Engineer: The target is a DUF2963 domain-containing protein from Phytoplasma: MKTIIKEFIDDYGIKVVQEFDKITGHIIKATYYKDDEKIIYYRSDKTIDCIIESVKNTSFTFQEVFYQADGKTIDYIESYERDIDKLIKETYYKSDGKTIDYIKEYDGEDSARILLKKTYYYDDGTIKKIINFWNQ

The starting nanobody, numbered sequentially, is: QVQLQESGGGLVQAGGSLRLSCAASGSIPSKYPMTWYRQAPGKQREWVATMRRSGRANYASSVEGRFTLSRDNAKNTVYLQMNSLKPEDTAVYYCNLDGRDLDYWGQGTQVTVSS

Folding the sequences together gives this model.
């Protein structure tokens, strides 16, 4: 994919870098360089696909929020430790983007992420089912 | 329902290459995360690489720079290109397609890297 890069300082004094599809002119990605970096990825229809938060001046993501097709309703969230590449959990939401469907929990640092368990929930937030992977 | 079929494993000399495939049967969204895990005998199943819904790939530090994910949406297939293979890469490799309400796993494909 060929892209066009635009760089500017916004009204809050934040450096912003935007990437656009060269053929369609549609925005693909916007990066906000604050204390923690914020990266917005867009779909081809200009809706938000995901928002990533990273520790400043590093490649370490500590949160990634994925959106449903409308670009507004949360689909799921990945949560990491701040200073290492360690995924702690993934939280998946039901279609309302507010009620938790299930959570996957991980252990391990760096390259050794071990899936520990999945917990499924009823609409009222009570536990429906737990699947443990560590003892298998 | 959805079935996942891994293929492309085998025996290879250290420094060699293999390409694993994970083909999905049926109608599945290509937008769901696709993850490769591996498991050596007597060890826990460890994460290798994830193809994010955005199309970005993340890699375990032990394989970064050597392994590359790609996706062919027309074939509902995700590929793991494994270069510069090492004996410690020896394991059964599993693909996992994780859906909103569903958790699909393949049956695994053996990769053996001889020294």
């Amino acid at each position: 994919m060929k892209t066009i890069i635009k760089e500017f300082i916004d009204d809050y004094g934040i450096k912003v870098v935007q990437e656009f599809d060269k053929i369609t002119g549609h925005i693909i990605k916007a990066t906000y360089y604050k204390d923690d970096e914020k990266i917005i990825y867009y779909r081809s229809d200009k809706t938000i696909d995901c928002i990533i938060e990273s520790v400043k001046n590093t490649s370490f993501t500590f949160q990634e929020v994925f959106y449903q097709a409308d670009g507004k309703t949360i689909d799921y969230i990945e949560s990491y430790e701040r200073d290492i590449d360690k995924l702690i959990k993934e939280t998946y939401y039901k279609s309302d983007g507010k009620t938790i469907d299930y959570i996957k929990e991980y252990d391990g640092e760096d390259s050794a992420r071990i899936l520990l368990k999945k917990t499924y929930y009823y609409d009222d937030g009570t536990i429906k089912k737990i699947i443990n992977f560590w003892n298998q | 329902q959805v079935q996942l079929q891994e293929s492309g494993g085998g025996l290879v000399q250290a420094g060699g290459s293999l390409r694993l495939s994970c083909a999905a049967s049926g109608s599945i969204p290509s937008k769901y995360p696709m993850t490769w895990y591996r498991q050596a005998p007597g060890k826990q199943r460890e994460w290798v690489a994830t193809m994010r819904r955005s199309g970005r790939a993340n890699y375990a530090s032990s394989v970064e720079g050597r392994f590359t994910l790609s996706r062919d949406n027309a074939k509902n297939t995700v590929y793991l290109q494994m270069n510069s293979l090492k004996p410690e890469d020896t394991a059964v490799y599993y693909c996992n397609l994780d859906g909103r309400d569903l958790d699909y796993w393949g049956q695994g494909t053996q990769v053996t890297v001889s020294s």

Analyst: All structures and effects here are computed, not measured by experiment.

Engineer: The binder's Leu102, in CDR3, has no steady target contact. Is binding stronger or weaker with L102F?

Analyst: Stronger, by prediction, so this becomes the reference, the design to beat. The pose shifts: the backbones of Phe102 and Gly99 hydrogen-bond to target Lys118, and binder Arg100 pairs with target Asp101, though binder Asp103 loses its salt bridge. The ring may help indirectly, by repositioning the loop.

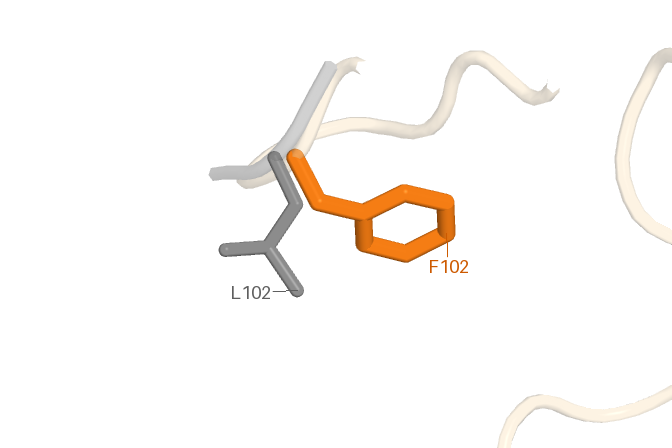
L102F is overlaid in the new pose, old side chain gray and new orange, with no target residue (blue in close-ups) near enough to draw. Dashes in these pictures mark polar contacts in a single prediction; the discussion ignores those that don't recur across predictions.

Engineer: The binder's own Asp101, in CDR3, only grazes target Tyr120. Does D101W do anything to binding?

Analyst: Yes, it strengthens predicted binding and joins the reference. Trp101 rests against Tyr120, and the binder's Arg53 and Arg56 gain packing too. A broad ring probably covers this aromatic surface better than a small carboxylate.

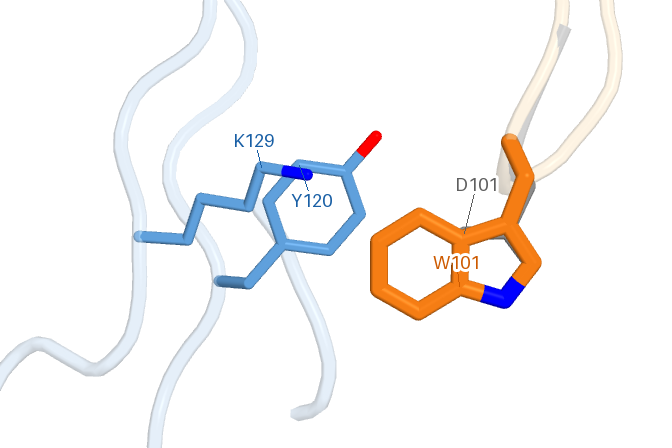
D101W is shown with target Tyr120 and Lys129.

Engineer: Ser54, in CDR2, lies against target Phe66. Summarise what S54N means for binding.

Analyst: Greatly reduced binding is predicted, so the reference stays. No reliable pose emerges, leaving no contacts to explain why.

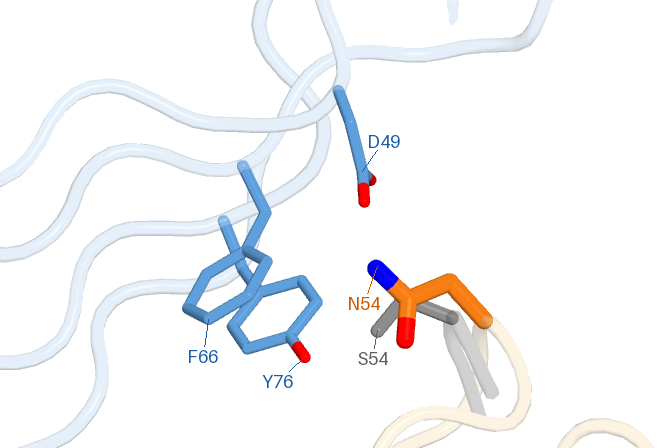
S54N is placed on the earlier pose beside target Asp49, Phe66 and Tyr76.

Engineer: Arg100, in CDR3, forms a salt bridge with target Asp101 and leans on target Tyr102 and Tyr120. Stronger or weaker with R100S?

Analyst: Much weaker in the model, so Arg100 stays. The binder sits differently, with Ser100 hydrogen-bonding to target Asp101 and Lys128. Serine presumably cannot replace arginine's charge or its reach across the tyrosines.

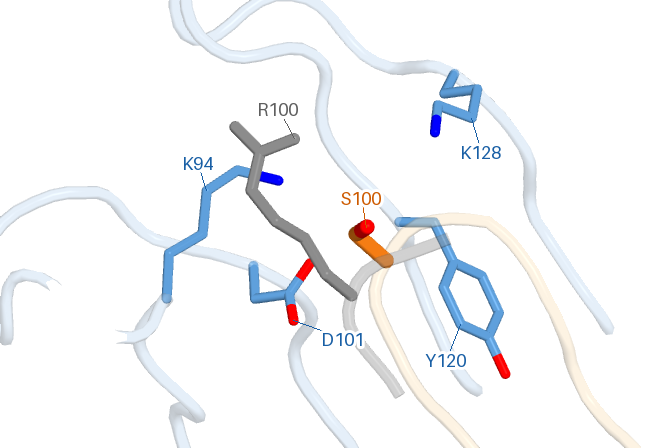
R100S is overlaid in the new pose with target Lys94, Asp101, Tyr120 and Lys128.

Engineer: Arg56, in CDR2, touches target Tyr41, Cys50 and Phe66 and pairs with Asp49. Does R56W affect binding at all?

Analyst: Yes, predicted binding falls sharply, and the replacement is dropped. Trp56 lies against target Arg43 in a shifted pose. Binder Arg52 trades its salt bridges with Glu64 and Glu78 for one with Asp49 and approaches the like-charged Arg43. The bulky ring seems to displace CDR2 from its acidic partners.

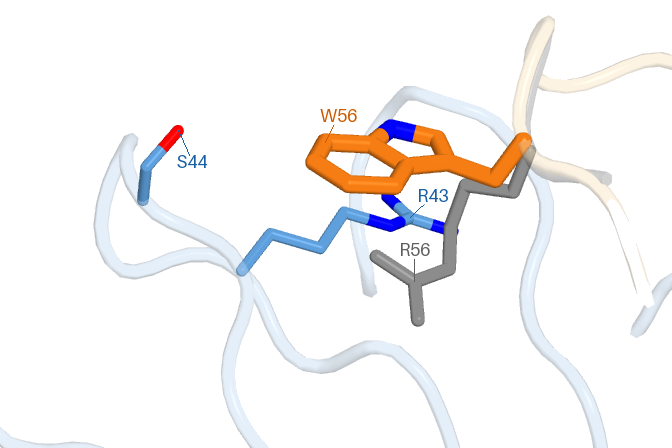
R56W is overlaid in the new pose with target Arg43 and Ser44.

Engineer: Asp98, in CDR3, forms salt bridges with target Lys104 and Lys118. What is the consequence of D98Y?

Analyst: Far poorer computed binding, with no dependable pose, so Asp98 is kept. A large neutral ring probably leaves the two lysines without their countercharge.

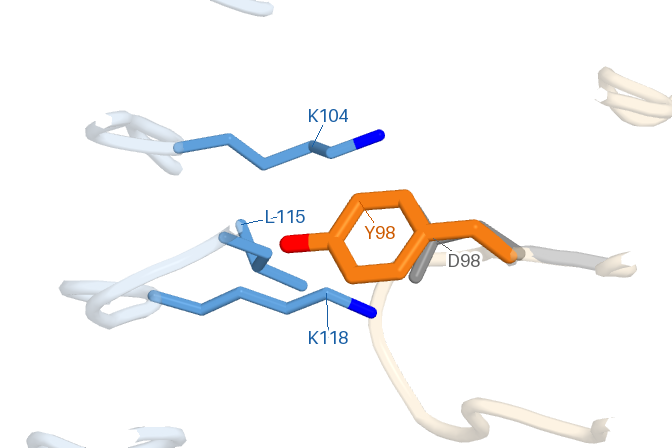
D98Y is placed on the earlier pose beside target Lys104, Leu115 and Lys118.

Engineer: The binder's Phe102 bonds to target Lys118 through its backbone. Pick the word for F102I: stronger or weaker?

Analyst: Weaker, by a wide predicted margin, and the reference stands. The pose is uncertain. Isoleucine offers the same backbone atoms, so perhaps its branching near the main chain disfavors this loop shape.

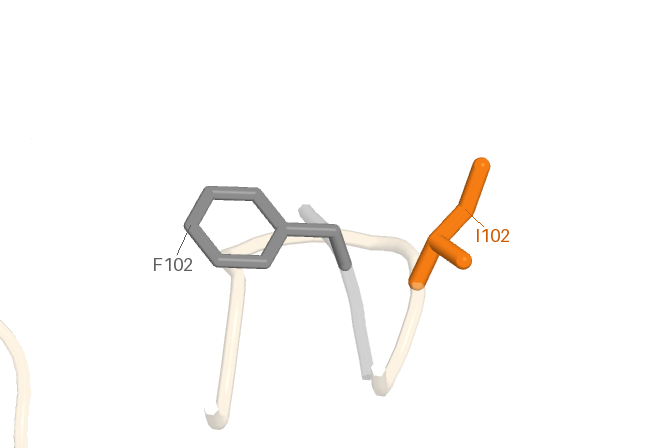
F102I is placed on the earlier pose, with no target residue close enough to draw.

Engineer: Binder Ser54 still meets target Phe66, and Phe102 still bonds to Lys118. Does S54N/F102L do anything to binding?

Analyst: Yes, it is predicted to strengthen it, and both replacements enter the reference. Asn54 hydrogen-bonds to target Asp49 and nestles against it and Phe66. The restored Leu102 makes no stable contact, while binder Asp103 regains its salt bridge to Lys118. Since S54N fares badly alongside Phe102, the positions appear coupled, perhaps through how the two loops seat together.

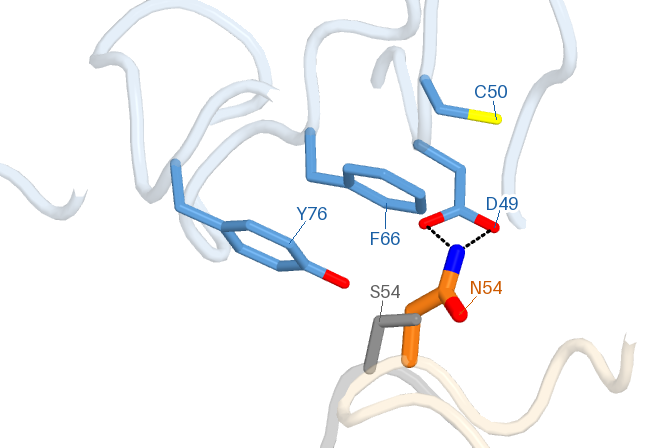
The S54N replacement is shown with target Asp49, Cys50, Phe66 and Tyr76.

Engineer: Binder Arg56 now lies on target Tyr41 and pairs with Asp49. Sum up the effect of R56K.

Analyst: Strongly reduced binding is expected, with no convincing pose, so Arg56 remains. Positive charge alone seems insufficient. Arginine's flat guanidinium group may provide packing that lysine cannot.

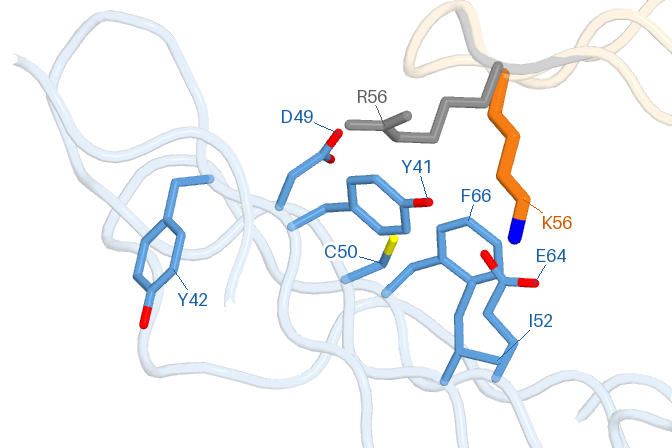
R56K is placed on the earlier pose among target Tyr41, Tyr42, Asp49, Cys50, Ile52, Glu64 and Phe66.

Engineer: Arg53, in CDR2, forms a salt bridge with target Asp75 and touches Tyr76 and Tyr92. Is the R53V variant stronger or weaker?

Analyst: Far weaker, as modelled, and it is set aside. It cannot be placed with confidence. Valine is uncharged and probably too short to reach those partners.

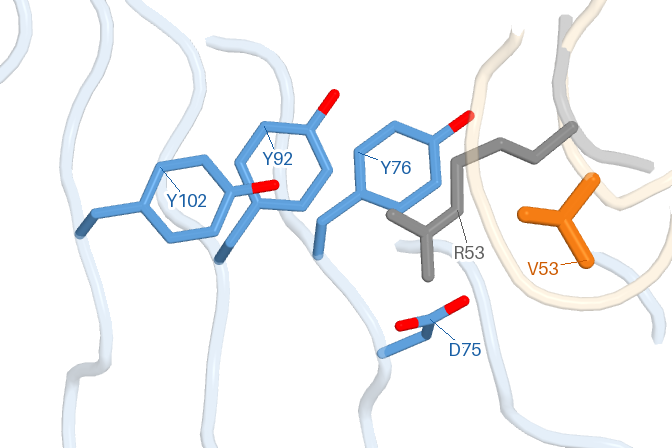
R53V is shown with target Asp75, Tyr76, Tyr92 and Tyr102.

Engineer: Binder Asn54 hydrogen-bonds to target Asp49 and fits against it and Phe66. Does N54S make any difference?

Analyst: Yes, it greatly weakens predicted binding, so Asn54 stays. Serine keeps the hydrogen bond but loses the packing, and binder Arg56 switches its salt bridge from Asp49 to Glu64. This isolates a benefit of asparagine when Leu102 is present, possibly from filling the site more fully.

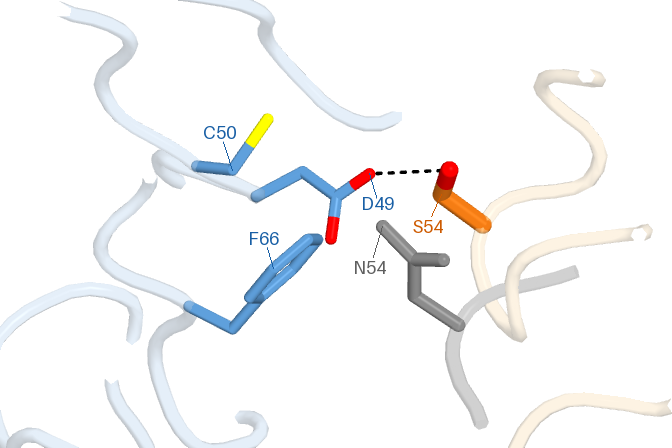
N54S is shown with target Asp49, Cys50 and Phe66.

Engineer: Asp103, in CDR3, has a salt bridge to target Lys118. Summarise the consequence of D103Y.

Analyst: Enhanced binding is predicted, making this the reference. Tyr103 settles against target Leu115 and Phe133, and binder Trp101 gains contact with Lys129. Covering that hydrophobic patch apparently outweighs losing the salt bridge and some packing elsewhere, and bringing binder Arg100 near the positive target Lys94.

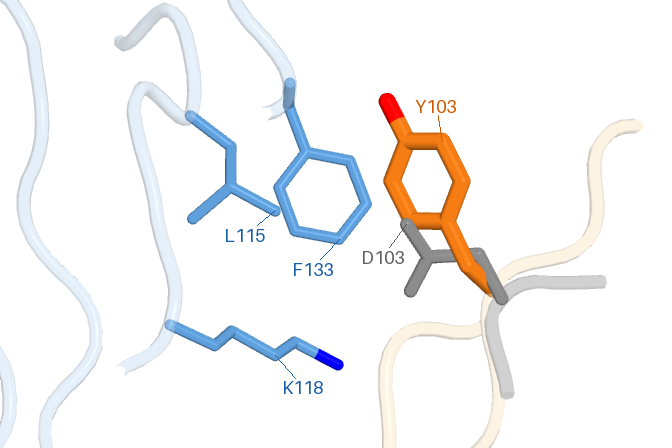
D103Y is shown with target Leu115, Lys118 and Phe133.

Engineer: Gly99, in CDR3, hydrogen-bonds to target Lys118 through its backbone. Stronger or weaker with G99P?

Analyst: Much weaker by prediction, with no trustworthy pose, so glycine is retained. Proline's ring restricts the backbone and may prevent the conformation that presents this loop to Lys118.

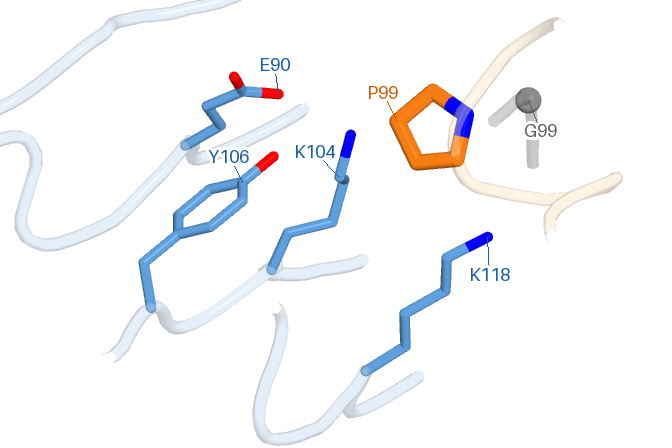
G99P is placed on the earlier pose beside target Glu90, Lys104, Tyr106 and Lys118.

Engineer: In this reference, binder Arg56 rests on target Tyr41 and Cys50. Does R56A change binding?

Analyst: Yes, computed binding drops steeply, and the reference holds. No clear pose is found. A methyl group likely cannot span the distance to those residues.

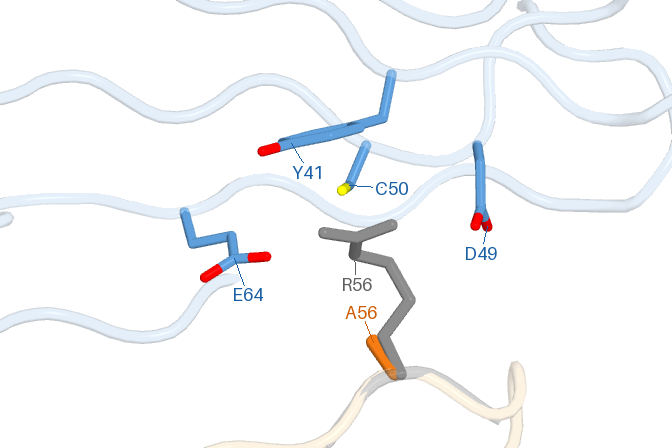
R56A is placed on the earlier pose beside target Tyr41, Asp49, Cys50 and Glu64.

Engineer: Starting from those same Tyr41 and Cys50 contacts, how would you sum up R56L?

Analyst: Reduced binding is predicted, though the drop is less severe, and Arg56 stays. Leu56 only brushes target Asp49, Cys50 and Phe66. Hydrophobic bulk seems no substitute for arginine's length and shape.

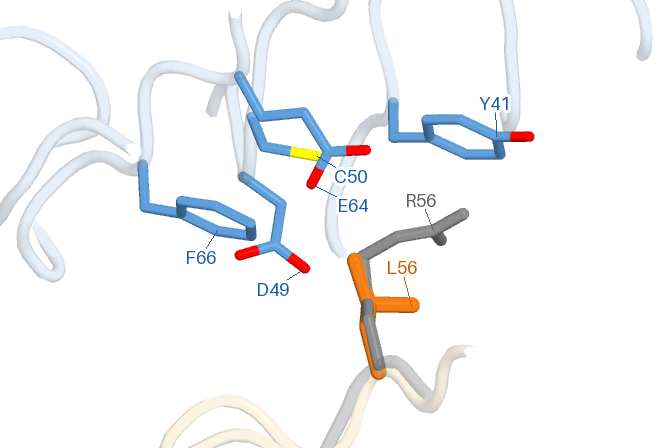
R56L is shown with target Tyr41, Asp49, Cys50, Glu64 and Phe66.

Engineer: Which design comes out best overall?

Analyst: The S54N/D101W/D103Y variant, with a confidently modelled interface and far better predicted binding than the start: QVQLQESGGGLVQAGGSLRLSCAASGSIPSKYPMTWYRQAPGKQREWVATMRRNGRANYASSVEGRFTLSRDNAKNTVYLQMNSLKPEDTAVYYCNLDGRWLYYWGQGTQVTVSS

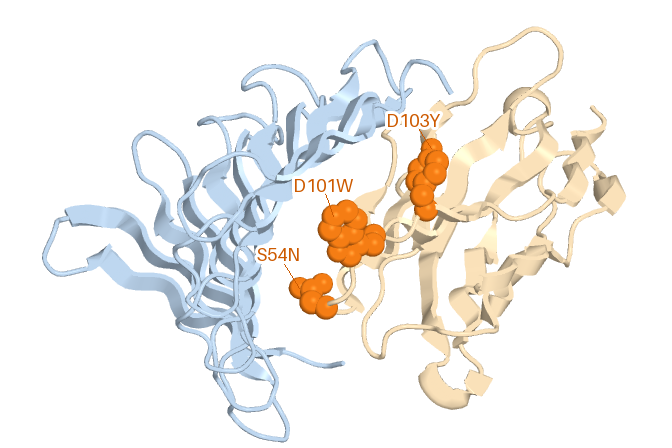
The final complex shows the target in pale blue and the binder in pale orange, with the S54N/D101W/D103Y side chains as orange spheres.

Engineer: So what does this target want from a binder?

Analyst: The predictions favor matched charges with packing around them. In CDR2, that means Arg52 for target Glu64 and Glu78, Arg53 for Asp75 and Tyr92, and Arg56 along Tyr41 and Cys50. Asn54 suits target Asp49 and Phe66 when binder position 102 is leucine.

In CDR3, they favor acidic Asp98 for target Lys104 and Lys118, flexible Gly99, and long, basic Arg100 for target Asp101. Aromatic side chains do well next to these: Trp101 on target Tyr120, Lys129 and Ile131, and Tyr103 on Leu115 and Phe133. The binder's framework Tyr37 and Trp47 hold the target loop around Arg113, though they, like Arg52, are untested by replacement.

The predictions disfavor shortening binder Arg53 or Arg100, exchanging Arg56 even for lysine, and placing tyrosine at 98, proline at 99 or isoleucine at 102. They also argue against pairing Asn54 with Phe102, so those positions are best judged together.